# Nanobody changes at the interface with a MIP18 family-like protein

The target was a MIP18 family-like domain-containing protein from Pseudomonadota.

Target sequence, possibly a single domain: MVTRITEAMVYDALRKVIDPELRHNIVDLGFVQEMDIVDDYVHLDIQLTTPYCPYAENIVAQIKRAVEGVPGVKRVEVERACMKED

Starting nanobody, numbered sequentially along the chain: EVQVVESGGGLVQPGGSLRLSCAASGFGSLFRNAFIGWYRQAPGNQHERVAIIAPLGVTIYPDSVKGRFTISRDNAKNTGYLQMNSLKSEDTAVYYCATILLRRREPAAHYWGQGTQVTVSS

Predicted starting complex, target first:
């Protein structure tokens, strides 16, 4: 099968996710802090400027949906999307 | 001991120009991962964001200053700038620099300066 996942494929999907307050795609805003791809698994470290998790949860859901649409991706984890731990 | 300090404010005539500076210290190499924003507040008004620049260089302006104000950054000097042209009396305010540092495994950190006065008057 020809299901290789590249960083470019994932970044292209992520550019479709728009931050509603800044009205710009999250990749060019610098929100993608780390990306790790292992086989069919994608791990993302996403950080937002907003301190409130309710705003972040919508963006995280869009991120997961966008990356799940990339051919070959079967599992997506998104880490540290909002101020919820400290 | 992270600090943000504004400078460059002053008195200027309508139509004039000023360049504000936002000197950041204590960030080290992490400054590259910060948003830099300029906000203003006139007496009796709420804060208004007049410019923001993202770590990768995206700039965003409200209509009230678009075309007149330009935000920029020099990551080697840990400094942000706001070039203000075609100044109007309604631009009179205290201008604040804020930085929003995006951090791995921690919430974004917000740092504000104490402000610099800009007065546009004949």

All structures and binding outcomes were predicted from computed models of the interface, and none was measured.

## 1. A54R, L56N and R105Y

In the starting nanobody, CDR2 residues A54 and L56 lay against target L29 and G30, respectively, while R105 in CDR3 formed a salt bridge with target E79. Replacing all three reduced predicted binding, and the starting design remained the current lead. The variant could not be placed reliably. Arginine may have been too large for alanine's space, although no change was tested alone.

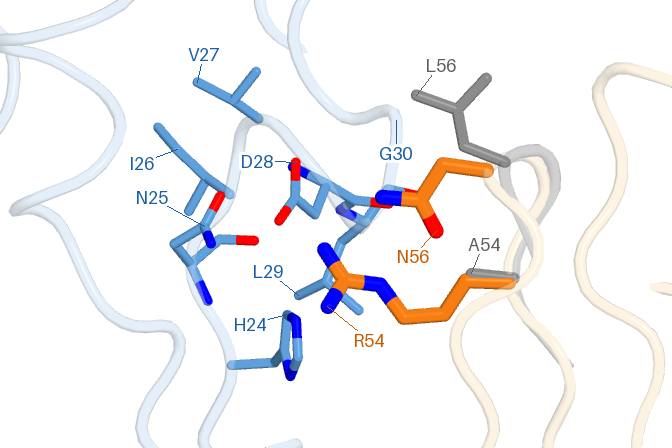
A54R and L56N are overlaid on the earlier pose near target D28, L29 and G30, with old side chains gray, new ones orange and target residues blue. Throughout, dashed lines are the polar contacts of just the one model drawn; the text goes by what most predictions agree on, which may be fewer bonds.

## 2. L56V, V58P and L102I

This design altered L56, which touched target G30; V58, which touched target H24 and D28; and CDR3 residue L102, which touched target T49. Predicted binding was reduced. No dependable complex emerged, possibly because proline and the altered side-chain branching distorted the loops.

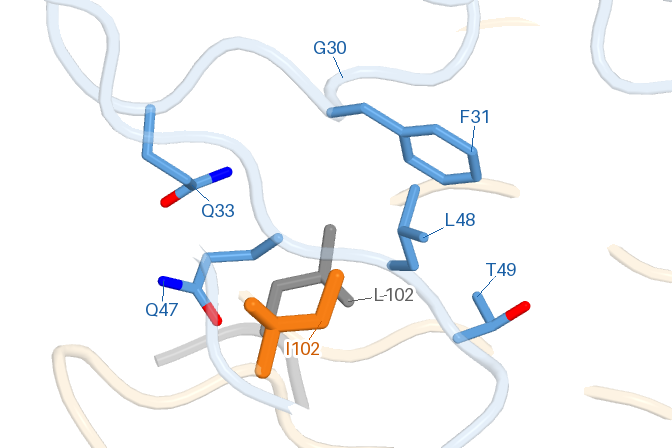
L102I is shown near target F31, Q47 and T49.

## 3. F35L, L56Q and R105G

CDR1 residue F35 rested on target L29, F31 and T49, while binder L56 met target G30 and binder R105 paired with target E79. Together, the changes greatly improved predicted binding, and all three were carried forward in the current lead.

L35 kept contact with target F31 and T49, Q56 hydrogen-bonded to the backbone of target G30, and G105 only grazed target A81. Elsewhere, binder R49 gained packing against target L22, binder I60 shifted from target L22 to H24, and binder R104 added packing against target E34. The new hydrogen bond, leucine's smaller size or glycine's backbone freedom could each have helped, but their contributions were not separated.

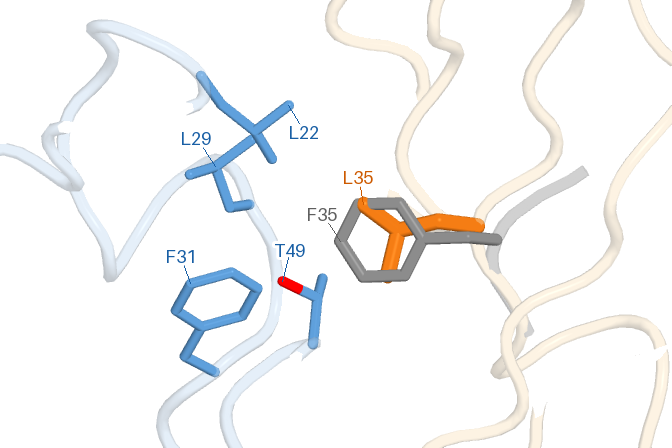
F35L is shown among target L22, L29, F31 and T49.

## 4. P55Y, V58N and I60N

Within CDR2, P55 lightly brushed target L29, V58 contacted target H24 and D28, and I60 also met H24. Predicted binding was greatly reduced relative to the current lead. The binding geometry became uncertain, perhaps because asparagine replaced nonpolar packing surfaces or the loop lost proline's restraint.

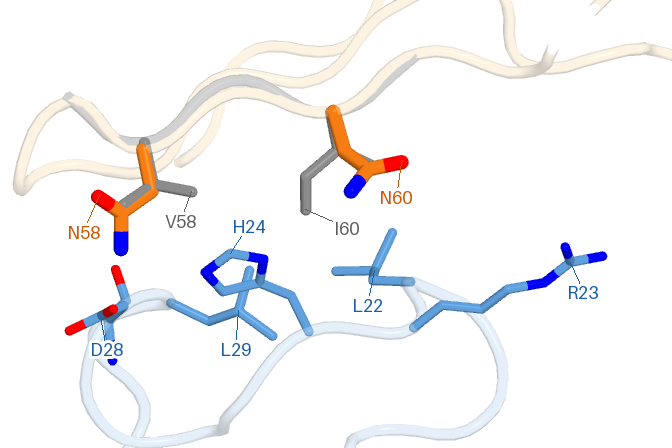
I60N and V58N are overlaid on the earlier pose near target H24 and D28.

## 5. A108I

A108 in CDR3 sat against target T49 and P51. Changing it to isoleucine sharply reduced predicted binding. No reliable arrangement was found, suggesting that a space suited to a methyl group could not hold a larger, branched side chain.

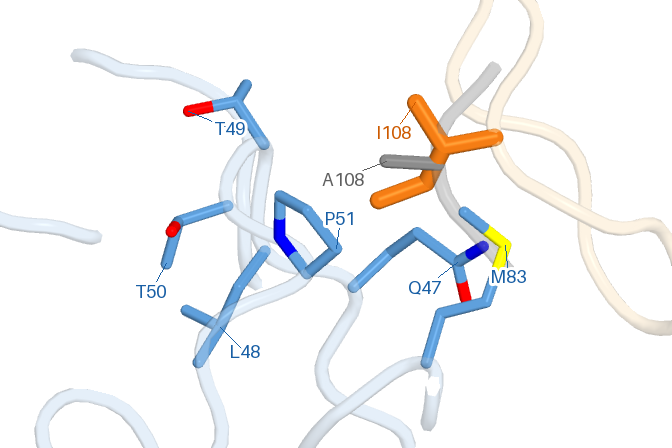
A108I is shown beside target T49, T50 and P51.

## 6. V58F, R103P and H110L

Binder V58 touched target H24 and D28. In CDR3, the R103 backbone hydrogen-bonded to target Q47, and H110 to the backbone of target T49. With all three replaced, predicted binding was greatly reduced. New contacts could not be assigned; aromatic crowding, backbone strain from proline and loss of the histidine hydrogen bond were all plausible causes.

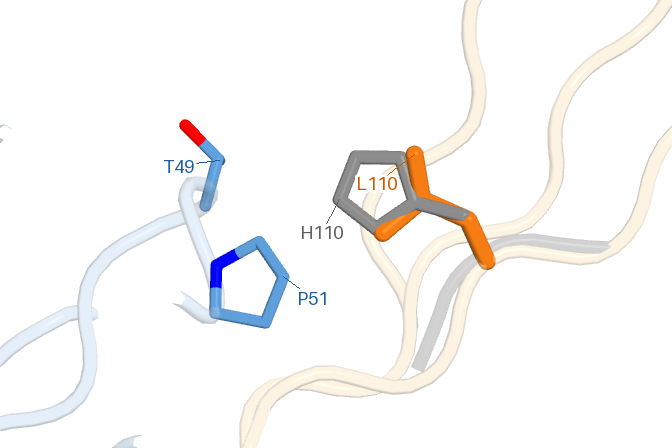
H110L is overlaid on the earlier pose near target T49 and P51.

## 7. I60Y

Tyrosine replaced the CDR2 isoleucine that leaned on target H24. This change strongly reduced predicted binding. The nanobody had no well-defined placement, possibly because the larger, more polar ring fitted poorly beside the histidine.

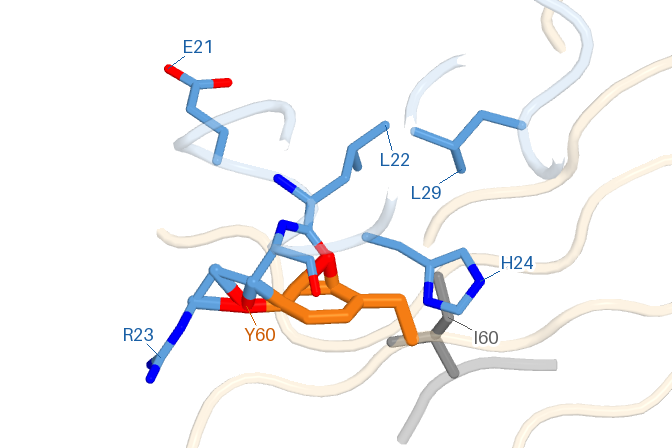
I60Y is shown near target L22, R23 and H24.

## 8. I100V, R104N and P107E

In CDR3, I100 touched target T49, R104 formed salt bridges with target E34 and D45, and P107 nestled against target P51, A81, C82 and M83. The combination greatly reduced predicted binding and gave no trustworthy complex. Losing the positive charge at 104, or putting glutamate on a largely nonpolar patch, may have contributed.

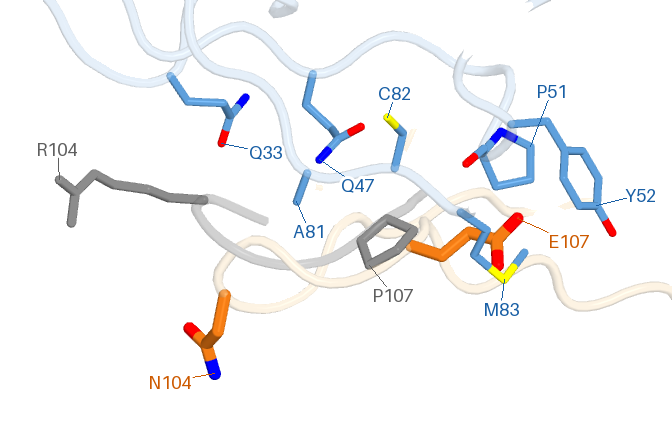
P107E and R104N are overlaid on the earlier pose with target Q33, P51, C82 and M83.

## 9. E106D

CDR3 residue E106 hydrogen-bonded to target Q47 through its backbone. When it was shortened to aspartate, predicted binding was greatly reduced. D106 retained that bond, binder R49 gained a salt bridge with target E21, and binder L35 lost contact with target F31. The lost packing may have mattered, but the contacts did not clearly explain so large an effect.

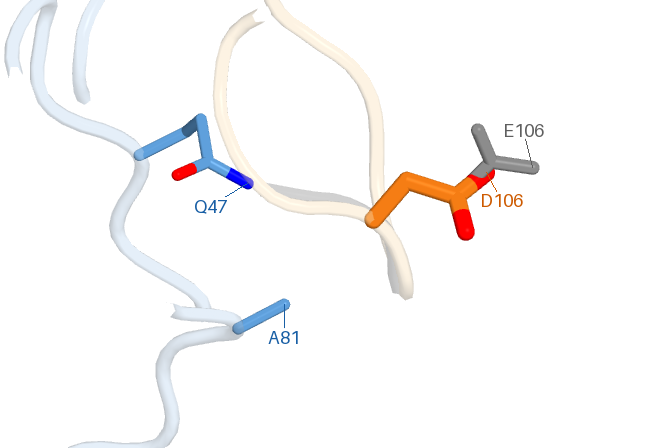
E106D is shown with target Q47 and A81.

## 10. R104G

This change removed the side chain that lay along target E34 and D45 and formed salt bridges with both. Predicted binding was sharply reduced. The complex could not be modelled with confidence, consistent with a need for charge pairing here, although added loop flexibility could also have contributed.

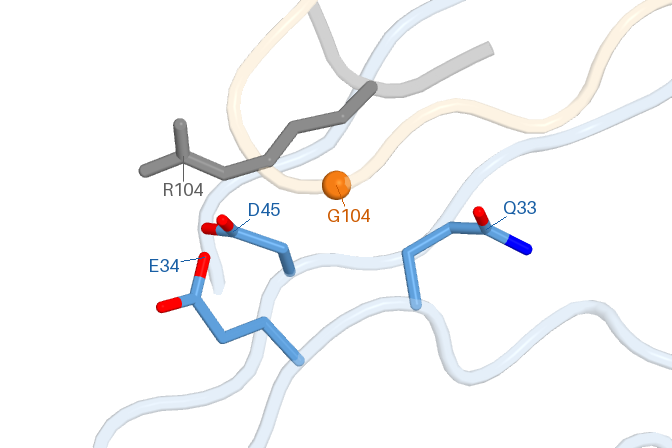
R104G is shown opposite target Q33, E34 and D45.

## 11. P107G

Glycine replaced the CDR3 proline seated against target P51, A81, C82 and M83. The design showed greatly reduced predicted binding and no settled orientation. Proline's ring probably supplied both nonpolar contact and loop rigidity, neither of which glycine offered.

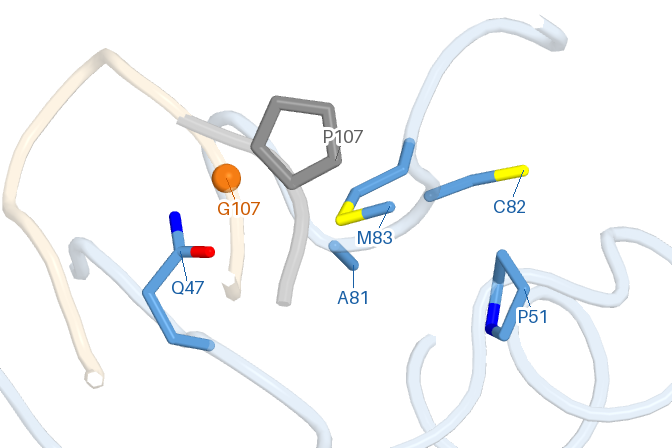
P107G is shown near target P51, A81, C82 and M83.

## 12. A54T, I60F and H110T

Binder A54 contacted target L29, binder I60 met target H24, and binder H110 hydrogen-bonded to the target T49 backbone. Changing them together strongly reduced predicted binding and left the interface unresolved. An aromatic ring at 60 may have fitted poorly, as in design 7, but either threonine could have shared responsibility.

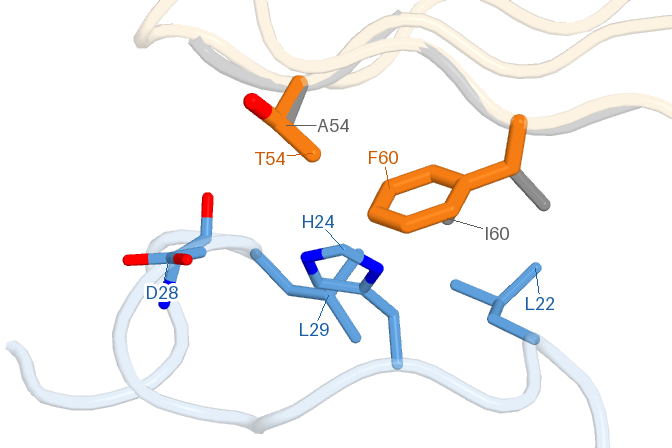
I60F and A54T are overlaid on the earlier pose near target H24 and L29.

## 13. N33F, R104F and P107G

N33 in CDR1 hydrogen-bonded to target Q33, binder R104 paired with target E34 and D45, and binder P107 covered the patch around target P51 and M83. Predicted binding was greatly reduced, with no reliable placement. Designs 10 and 11 suggested that the CDR3 changes could account for this, leaving the effect of N33F unknown.

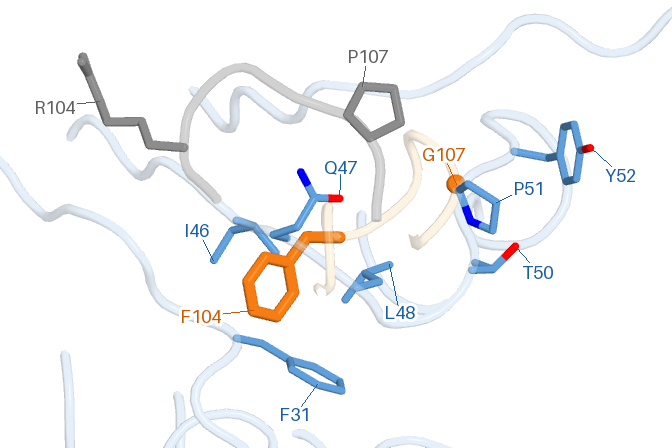
R104F and P107G are overlaid on the earlier pose with target F31, Q47 and P51.

## 14. L35G

The CDR1 leucine touching target F31 and T49 became glycine. Removing its side chain greatly reduced predicted binding. The modelled complex was uncertain, probably reflecting the loss of hydrophobic packing against the target's aromatic ring.

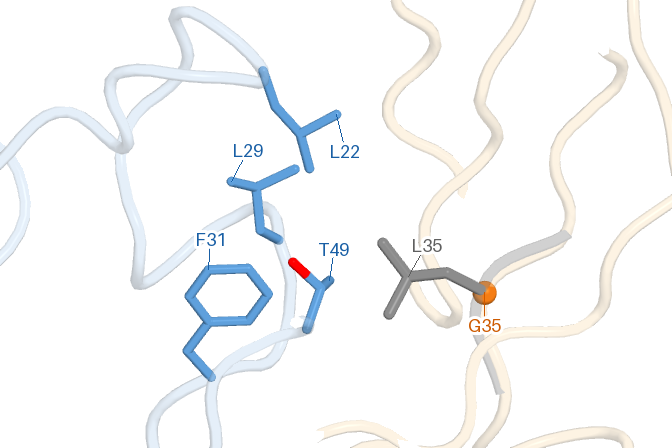
L35G is overlaid on the earlier pose near target L29, F31 and T49.

## 15. R104K

Lysine replaced the CDR3 arginine that engaged target E34 and D45. Predicted binding was improved, and this design became the current lead. K104 preserved the packing and salt bridges with both acidic residues. Its smaller charged group may have fitted more easily, although the unchanged contacts did not explain the gain.

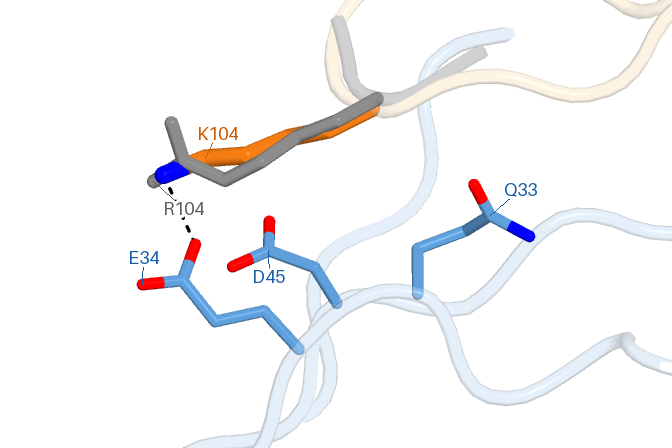
R104K is shown opposite target Q33, E34 and D45.

## 16. A54S, K104R and E106L

In the current lead, A54 touched target L29, K104 paired with target E34 and D45, and the E106 backbone bonded to target Q47. These changes reduced predicted binding and were not kept.

S54 still touched target L29 and added a hydrogen bond to the target D28 backbone, while L106 kept the bond to target Q47. R104 retained the salt bridges but lost packing against target D45, and binder A108 lost contact with target P51. Given design 15, the return to arginine probably contributed.

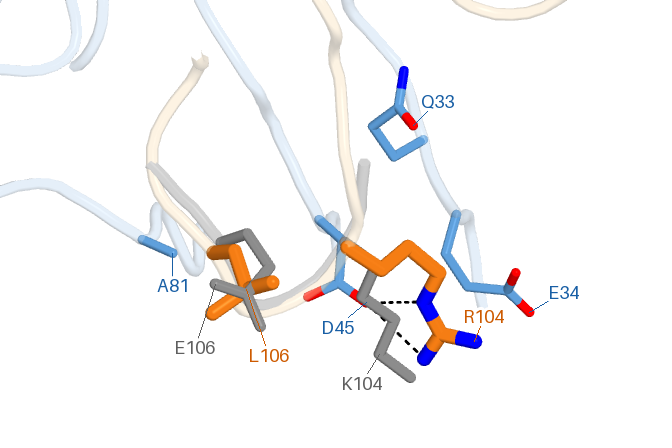
K104R and E106L are shown with target E34, D45 and A81.

## 17. I60Y, I100V and E106H

Binder I60 and I100 rested on target H24 and T49, respectively, and binder E106 made its backbone bond to target Q47. Their replacement greatly reduced predicted binding and yielded no dependable interface. I60Y, already unfavorable alone, may have been sufficient to cause this.

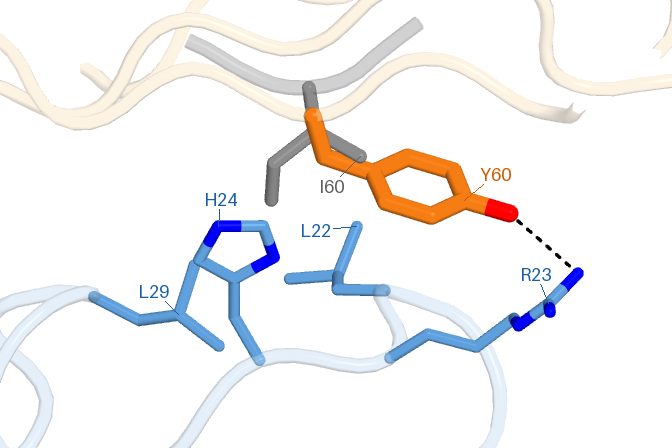
I60Y is shown beside target L22, H24 and L29.

## 18. V58L, L102I and G105L

Binder V58 contacted target H24 and D28, binder L102 lay against target F31 and Q47, and binder G105 scarcely reached target A81. Predicted binding was sharply reduced, and the new contacts were uncertain. Altered side-chain shapes may have disturbed packing, or leucine may have prevented a turn that glycine allowed.

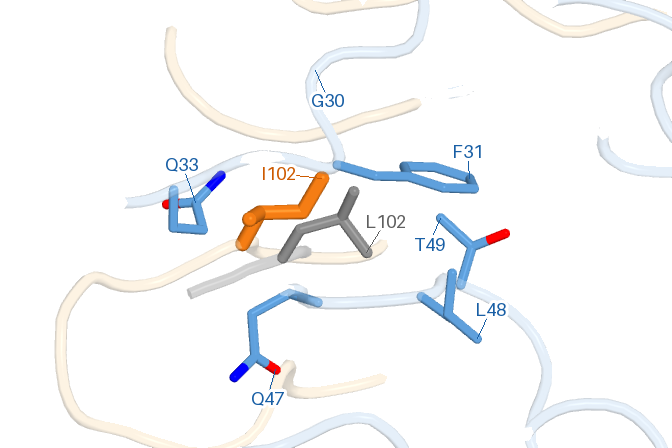
L102I is shown among target F31, Q47 and T49.

## Final design and predicted preferences

The best was design 15, which carried F35L, L56Q, R104K and R105G and had greatly improved predicted binding over the start.

Final sequence: EVQVVESGGGLVQPGGSLRLSCAASGFGSLFRNALIGWYRQAPGNQHERVAIIAPQGVTIYPDSVKGRFTISRDNAKNTGYLQMNSLKSEDTAVYYCATILLRKGEPAAHYWGQGTQVTVSS

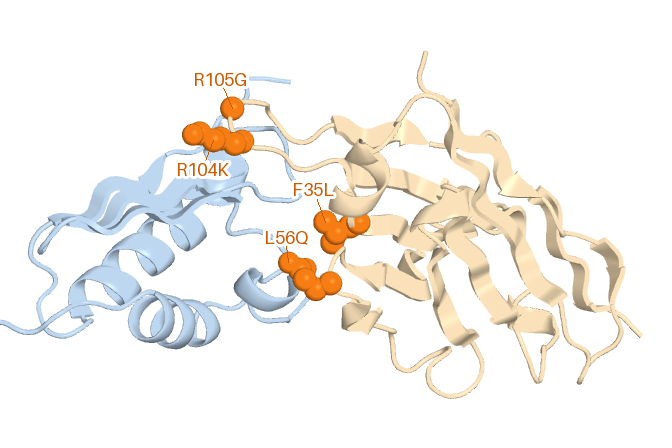
The final complex is shown with the target pale blue, the binder pale orange and side chains differing from the start as orange spheres.

The predictions favored a positive charge at binder position 104, preferably lysine, facing target E34 and D45. They also favored closely fitting nonpolar binder residues: L35 against target F31 and T49, I60 against target H24, P107 against target P51 and A81 to M83, and A108 against target T49 and P51. Glutamate was preferred to aspartate at 106. Single changes supported each of these choices.

Binder Q56, bonded to the target G30 backbone, and flexible G105 were favored only as a group with L35. Packing by binder A54, V58, I100 and L102 and the H110 hydrogen bond also persisted, though these positions were never changed alone. Binder R49 and I52, both against target L22, went untested.

The predictions argued against glycine at 35, 104 or 107, aromatic rings at 60 and added bulk at 108. Even conservative changes had substantial effects, and an extra salt bridge or hydrogen bond did not ensure improved predicted binding.